The target is an auto-transporter adhesin head GIN domain-containing protein from Bacteroidota.

Target sequence: MKKIILFLLITLNIGFIYGQTDGVSIIINNNKDIIETELNKTITFYIKGLSVSEIDRFKSGLKQIQGIKLHFLTLTNQQLNVANGKIEMTKTYDKKQLITFLGKYNIKEIVINGKPKTVKDFFYKKENGQLITK

Starting nanobody, numbered sequentially along the chain: EVQLVESGGGLVQAGGSLRLSCAASGRTFSDYEFGWFRQAPGKERTFVARIGTSGSSTYYADSVKGRFTISRDNAKNTVYLQMNSLKPEDTAIYYCAANYKYSVNPEYYYWGQGTQVTVSS

A model of the two together, with the target as the first chain:
Amino acid sequence: MKKIILFLLITLNIGFIYGQTDGVSIIINNNKDIIETELNKTITFYIKGLSVSEIDRFKSGLKQIQGIKLHFLTLTNQQLNVANGKIEMTKTYDKKQLITFLGKYNIKEIVINGKPKTVKDFFYKKENGQLITK
Amino acid sequence: EVQLVESGGGLVQAGGSLRLSCAASGRTFSDYEFGWFRQAPGKERTFVARIGTSGSSTYYADSVKGRFTISRDNAKNTVYLQMNSLKPEDTAIYYCAANYKYSVNPEYYYWGQGTQVTVSS
Repeated sequence: MKKIILFLLITLNIGFIYGQTDGVSIIINNNKDIIETELNKTITFYIKGLSVSEIDRFKSGLKQIQGIKLHFLTLTNQQLNVANGKIEMTKTYDKKQLITFLGKYNIKEIVINGKPKTVKDFFYKKENGQLITK
Repeated sequence: EVQLVESGGGLVQAGGSLRLSCAASGRTFSDYEFGWFRQAPGKERTFVARIGTSGSSTYYADSVKGRFTISRDNAKNTVYLQMNSLKPEDTAIYYCAANYKYSVNPEYYYWGQGTQVTVSS
């Protein structure tokens, strides 16, 4: 009984992650859409791949991340699953919470000027081929 | 450059079925998402269905939900539109369209030349 329940939970989680979307991408068309000052960073972006119902939950989740201010997130094309948004991040925003949150929505890549990076590569820099996670 | 060629159109009686195909060439098929659009005589071209790069994400216009199914075969570089329970209102030229997976442009960039579907009563 206990083994059957655990197996079902594991199978359901794997199935939901892979079977729900083709993946969700954050797309930043131009480096000028990332504005960084000594106090904050502001990113204007698109999200491609979230359903209409997922956009409302995504908005709510972003607002709960420490150090993140959501300026807007607006569906720009329902047929193409594209929304446009803008966030502001303080220098002490909860980076781990944000990365975990993005993973919850199957966001694997952040694309800048057409060049994809993994979410971790975008938020953490590398030294000697190793990610600096702090 | 992506080239798109539609086939499978024709004349069918109401209640019947047709399967449209869209053969794609010129670039890596798996990097593209695809859509079907249609244009009735004297009307603007309208959205029918969209499919993501792996084929697991689909979206349909309300007028075709439950009757039409978009699919793709990445091994054959082909997109399909299975059309069931056809109505005279489905009569149109059907176009296949493609966009790069990271494009946020609301308009598709690549278009086929279309295939005619005529549904008689």

All structures and binding outcomes described here are computed predictions, not experimental measurements.

## Variant 1: Glu33Asp and Arg50Lys

Combining Glu33Asp in CDR1 with Arg50Lys in CDR2 is predicted to be deleterious, so the starting nanobody remains the baseline. Glu33 forms a salt bridge with target Lys48, while Arg50 lies against target Gln79 and Leu80 and hydrogen-bonds to the Gln79 backbone. Both replacements keep their charge but lose these interactions, probably because they are shorter.

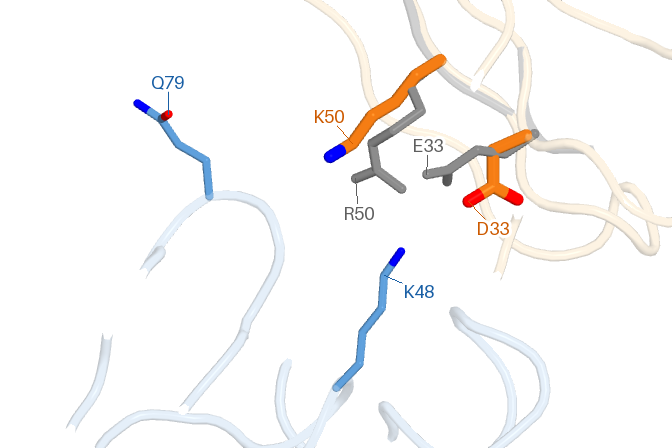
Glu33Asp and Arg50Lys near target Lys48 and Gln79, with old side chains gray, new ones orange and target residues blue. The close-ups each come from a single predicted structure, whose polar contacts are dashed; a bond that most other predictions lack is treated as absent in the text.

## Variant 2: Ser54Thr and Tyr102Ser

With Ser54Thr in CDR2 and Tyr102Ser in CDR3, the design is far inferior by the score. In the baseline, Ser54 hydrogen-bonds to target Asp22, and Tyr102 bonds to target Glu109 while covering Val111 and Pro116. Losing the aromatic ring is a plausible cause, but the variant cannot be placed reliably on the target.

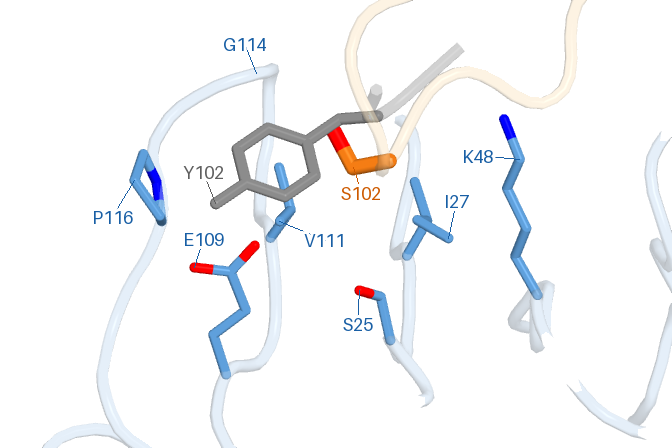
Tyr102Ser among target Glu109, Val111 and Pro116.

## Variant 3: Ser56Arg

The CDR2 edit Ser56Arg is predicted to be neutral and is not kept. Serine only grazes target Thr21 and Asp22, whereas arginine reaches target Gln20 and hydrogen-bonds to it. The cost of immobilizing a long side chain may offset this gain.

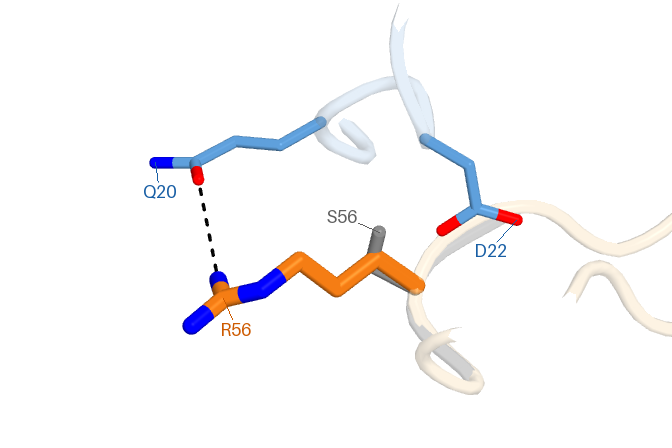
Ser56Arg beside target Gln20 and Asp22.

## Variant 4: Thr53Pro

Thr53Pro, in CDR2, is expected to enhance affinity and enters the baseline. Position 53 gives up its backbone hydrogen bond to target Asp22, but binder Ser56 now rests against target Thr21 and bonds to the Asp22 backbone. Proline restricts backbone rotation and may hold the loop in a shape that suits its neighbours.

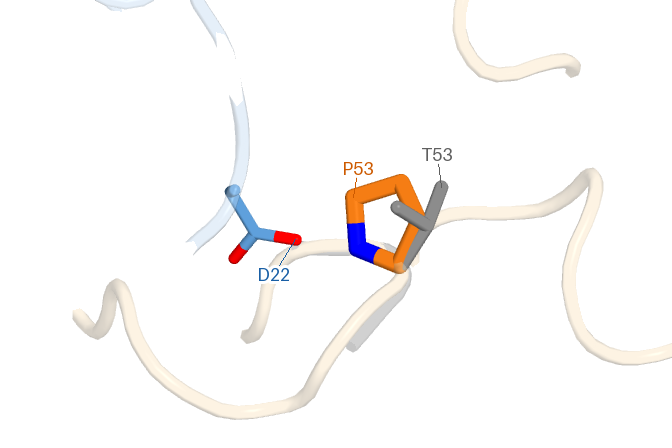
Thr53Pro next to target Asp22.

## Variant 5: Tyr59Gly

The modelled interface deteriorates with Tyr59Gly in CDR2. Tyrosine leans on target Gln78 and Gln79 and hydrogen-bonds to the former, whereas glycine makes no lasting contact. Binder Ser56 also loses a bond to target Asp22, and a new one from binder Pro106 to target Asn77 apparently cannot compensate.

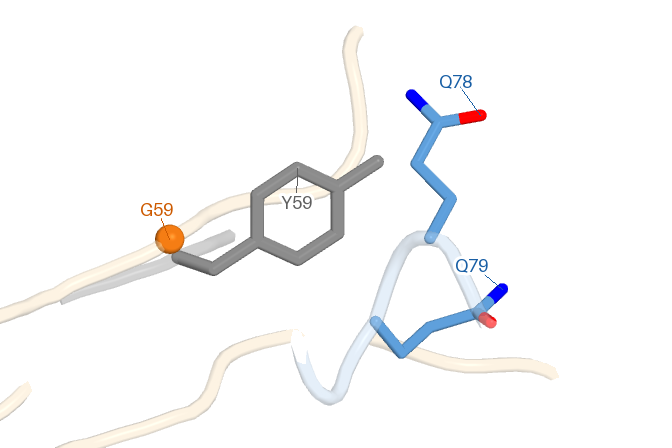
Tyr59Gly facing target Gln78 and Gln79.

## Variant 6: Ser54Lys and Tyr108Trp

A variant carrying Ser54Lys and the CDR3 edit Tyr108Trp is predicted to bind more tightly and becomes the baseline. Lys54 gives up serine's side-chain bonds to target Asp22, but stretches along Gln20, Thr21 and Asp22 and bonds to the Gly19 backbone. Binder Gly55 adds a backbone bond to target Asp22. Trp108, like tyrosine, sits against target Leu80, offering a larger ring. Either edit could account for the gain.

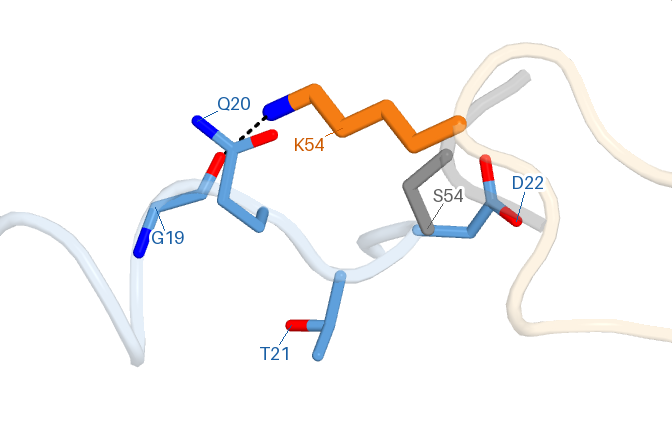
Ser54Lys along target Gly19, Gln20, Thr21 and Asp22.

## Variant 7: Gly52Met

Gly52Met in CDR2 leaves predicted affinity essentially unchanged and is set aside. Methionine presses against target Asp22, which glycine scarcely reaches, and binder Arg50 gains a hydrogen bond to target Asn81. However, binder Tyr59 loses its contacts with target Gln78 and Gln79, so the changes may cancel.

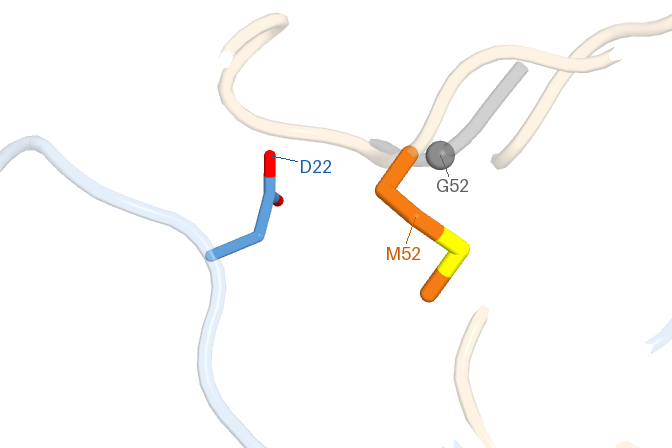
Gly52Met beside target Asp22.

## Variant 8: Gly52Arg and Ser57Lys

Together, Gly52Arg and Ser57Lys in CDR2 are predicted to be beneficial, and both are carried forward. Each new side chain lies against target Asp22, although position 57 loses its backbone bond there. Positive charge around this acid may outweigh the proximity of Arg52 to target Lys48. Elsewhere, binder Arg50 gains hydrogen bonds to target Leu80 and Asn81, and binder Trp108 to target Gln79, while binder Tyr59 again leaves the two glutamines. Neither edit can be credited alone.

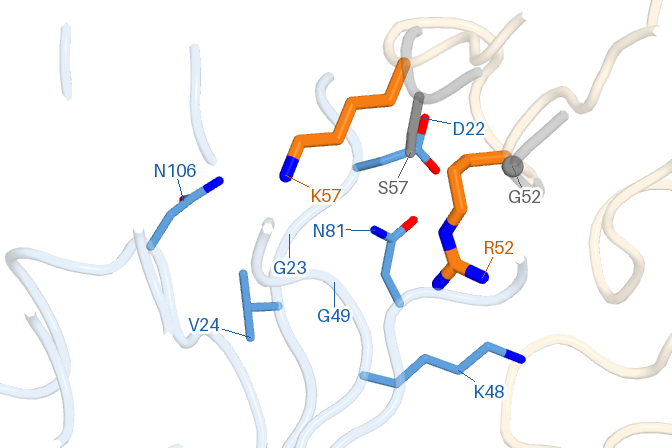
Gly52Arg and Ser57Lys around target Asp22 and Lys48.

## Variant 9: Tyr59His and Ser103Gln

Pairing Tyr59His with Ser103Gln in CDR3 is expected to reduce affinity. Position 103 keeps its backbone bond to target Lys48, but His59 contacts target Gln79 in place of Asn81. The bonds from binder Arg50 to target Leu80 and from binder Trp108 to target Gln79 disappear, which may explain the decline without identifying the edit responsible.

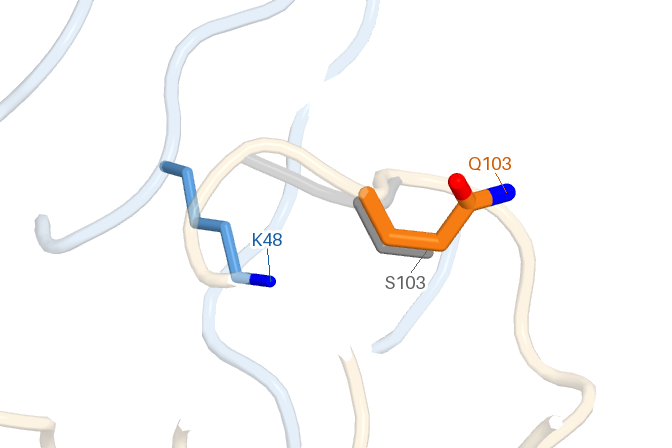
Ser103Gln next to target Lys48.

## Variant 10: Ser56Asn and Lys57Arg

The variant with Ser56Asn and Lys57Arg is inferior to the baseline by the score. Ser56 bonds to target Asp22 through both its backbone and its hydroxyl, and asparagine preserves only part of this network. Arg57 stays against Asp22 and adds a bond to the backbone of target Gly49, seemingly too little in return.

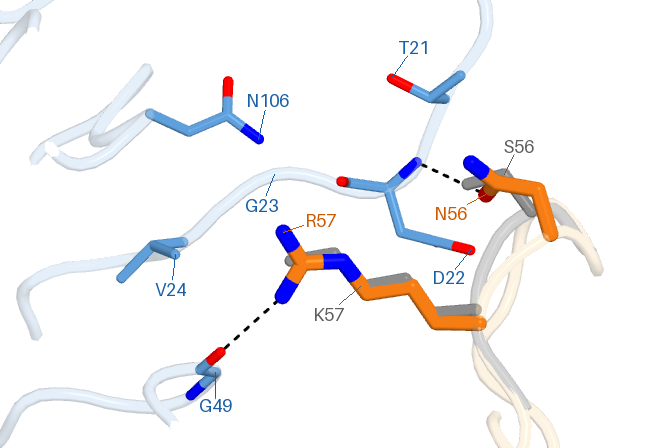
Ser56Asn and Lys57Arg near target Thr21, Asp22 and Gly49.

## Variant 11: Glu33Asp

With Glu33Asp alone, the nanobody is predicted to bind more weakly. The salt bridge to target Lys48 is lost again, and aspartate merely brushes target Leu80. Although binder Tyr100 gains a backbone bond to Lys48, the result suggests that the extra methylene of glutamate matters in its own right.

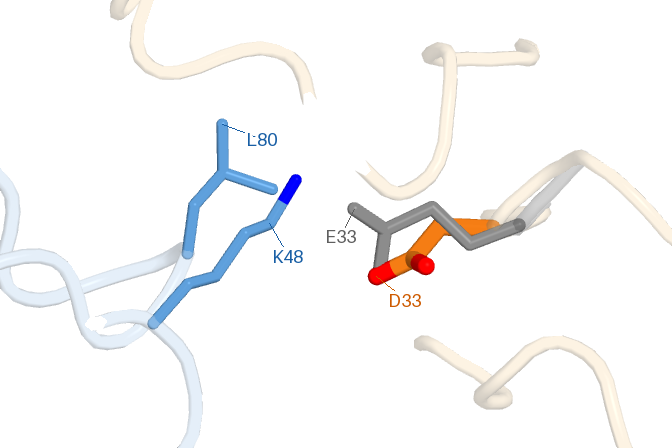
Glu33Asp with target Lys48 and Leu80.

## Variant 12: Pro53Arg

Pro53Arg is predicted to be deleterious. Proline hardly meets the target, whereas Arg53 and binder Lys57 form backbone bonds to target Asp22, and binder Arg52 bonds to target Gly23. These contacts do not explain the outcome, though a conformational role for proline would fit both this result and variant 4.

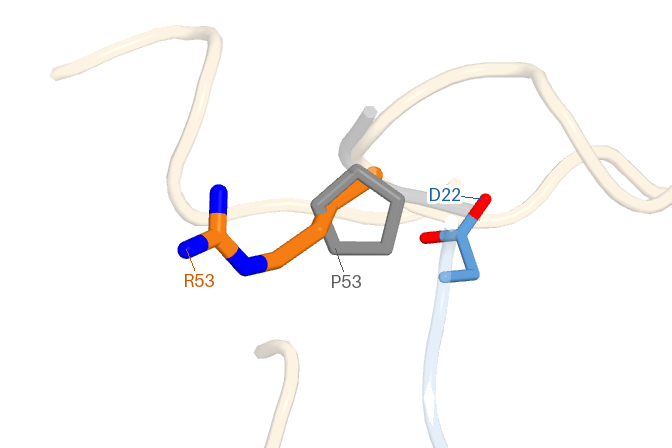
Pro53Arg beside target Asp22.

## Variant 13: Lys54Phe and Tyr102Pro

Introducing Lys54Phe and Tyr102Pro is expected to reduce affinity greatly. No dependable binding orientation emerges, so the new contacts are unknown. Phenylalanine cannot supply lysine's bond to target Gly19, and proline lacks the hydroxyl and aromatic ring that engage target Glu109, Val111 and Pro116. As in variant 2, the loss of Tyr102 is suspect but not isolated.

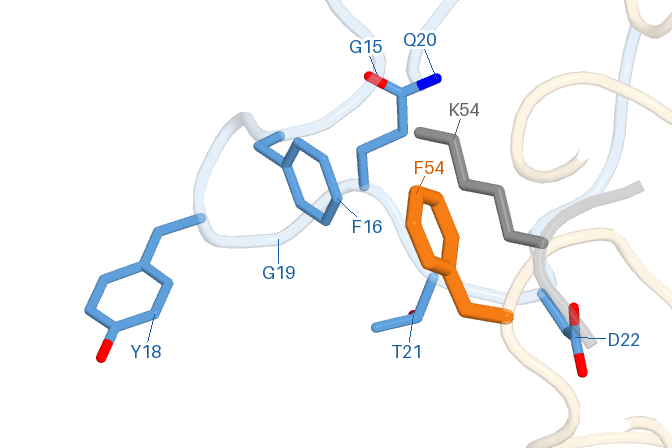
Lys54Phe with target Gly19, Gln20, Thr21 and Asp22.

## Variant 14: Arg52Ile and Tyr102Trp

The modelled interface deteriorates sharply with Arg52Ile and Tyr102Trp. Tryptophan covers target Ile27, Val111 and Pro116, but hydrogen-bonds to Ser25 instead of Glu109. Ile52 has little contact with target Asp22, and binder Lys54 loses its bonds to target Gly19 and Asp22. Both loops are disturbed, and either edit may be responsible.

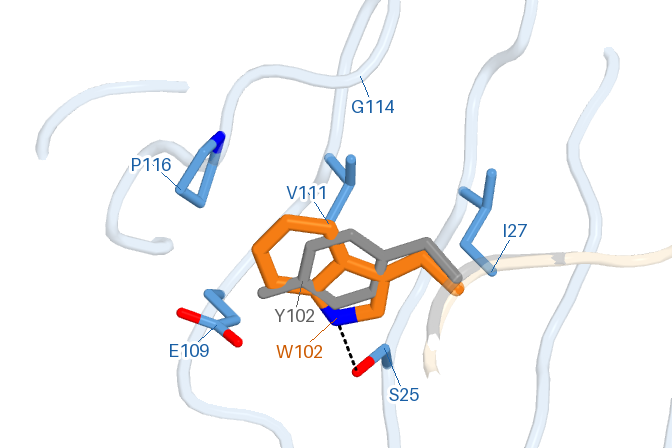
Tyr102Trp among target Ser25, Ile27, Glu109, Val111 and Pro116.

## Variant 15: Pro106Thr

The variant with Pro106Thr in CDR3 is about level by the score, and proline is retained. Threonine turns a glancing contact with target Asn77 and Leu80 into a backbone bond to Asn77, which alone seems to add little.

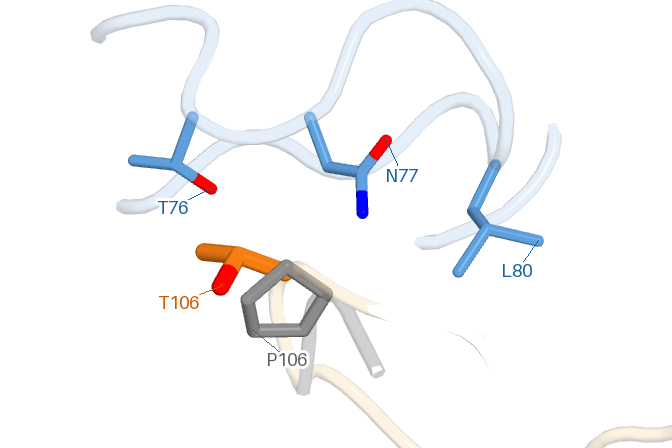
Pro106Thr near target Thr76, Asn77 and Leu80.

## Variant 16: Lys54Leu

Lys54Leu is predicted to be neutral, leaving the baseline as it is. Leucine loses the bond to target Gly19 but still lies along Gln20, Thr21 and Asp22 and keeps the backbone bond to Asp22. The charge of Lys54 therefore appears dispensable.

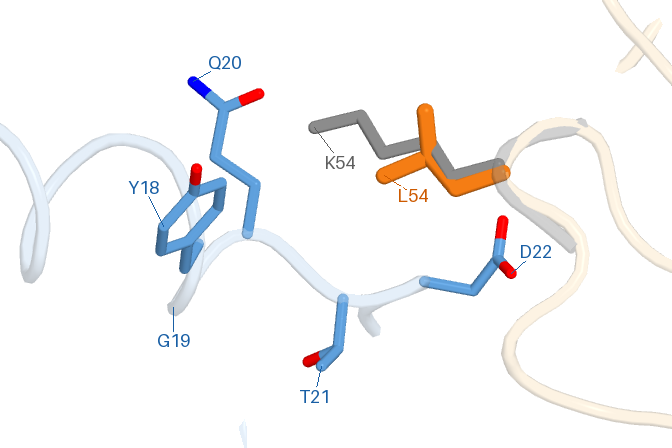
Lys54Leu along target Gly19, Gln20, Thr21 and Asp22.

## Variant 17: Asn105Gly

The modelled interface improves with Asn105Gly in CDR3, which joins the baseline. Both residues only skim target Asn77 and Leu80, but binder Pro106 gains a backbone bond to Asn77, and binder Arg50 now lies near the like-charged target Lys48. A similar bond brings no benefit in variant 15, so the gain may instead reflect the backbone freedom of glycine.

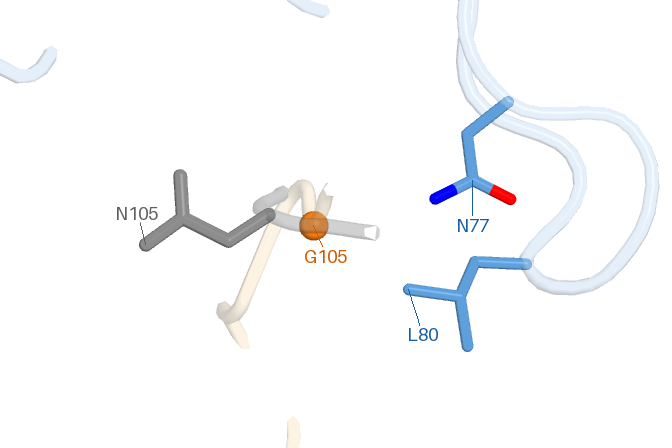
Asn105Gly beside target Asn77 and Leu80.

## Variant 18: Tyr59Val

With Tyr59Val, the design is predicted to bind more weakly. Tyrosine rests against target Asn81, which the shorter valine scarcely reaches, and binder Arg50 loses its bond to the backbone of target Leu80. The glycine and histidine variants are also consistent with a need for tyrosine's reach.

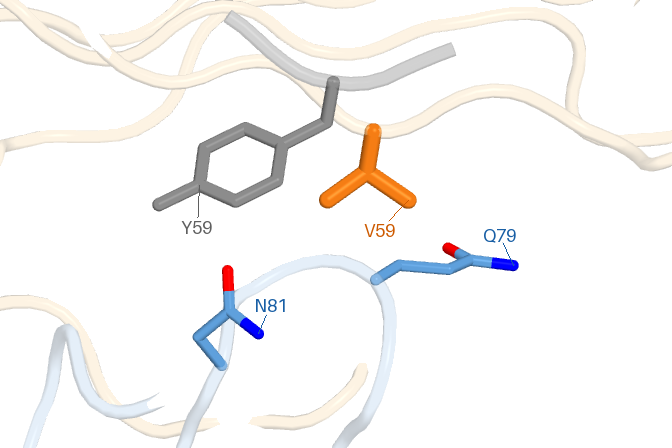
Tyr59Val facing target Gln79 and Asn81.

## The resulting design

Variant 17 is the best overall and is far superior to the starting nanobody by the score, with a confidently predicted interface. It carries Gly52Arg, Thr53Pro, Ser54Lys, Ser57Lys, Asn105Gly and Tyr108Trp.

Final sequence: EVQLVESGGGLVQAGGSLRLSCAASGRTFSDYEFGWFRQAPGKERTFVARIRPKGSKTYYADSVKGRFTISRDNAKNTVYLQMNSLKPEDTAIYYCAANYKYSVGPEWYYWGQGTQVTVSS

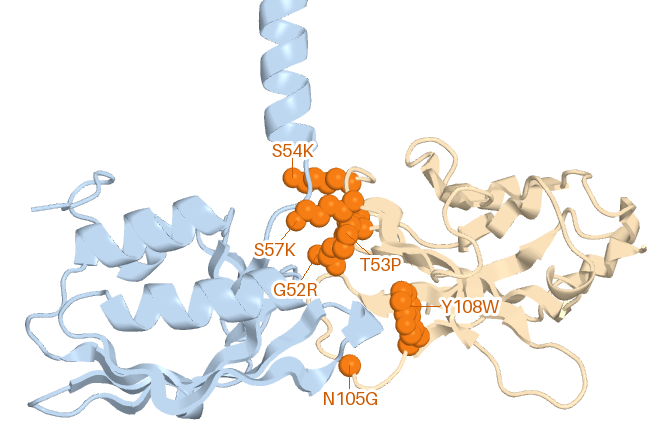
The final complex, with the target pale blue, the binder pale orange and side chains that differ from the start as orange spheres.

The predictions favor a CDR2 that surrounds target Asp22, with proline at 53, a small hydroxyl at 56, and arginine at 52 paired with lysine at 57. Binder position 54 accepts lysine or leucine. Target Lys48 is best met by the long acidic side chain of binder Glu33, alongside backbone bonds from binder Lys101 and Ser103.

In CDR3, the favored design keeps Tyr102, which bonds to target Glu109 and covers Ile27 and Val111, and has glycine at 105. Binder Val104, never varied, makes hydrophobic contact with target Ile27, Tyr46 and Val82. Target Gln79 to Asn81 is held by binder Arg50 and the aromatic Phe37, Phe47, Tyr59 and Trp108.

The predictions argue against shortening Glu33, shrinking Tyr59 or giving up Pro53. Replacing Tyr102 accompanies every large decline, though always with a second edit. They favor preserving these residues over simply adding hydrogen bonds, which repeatedly brings no computed benefit.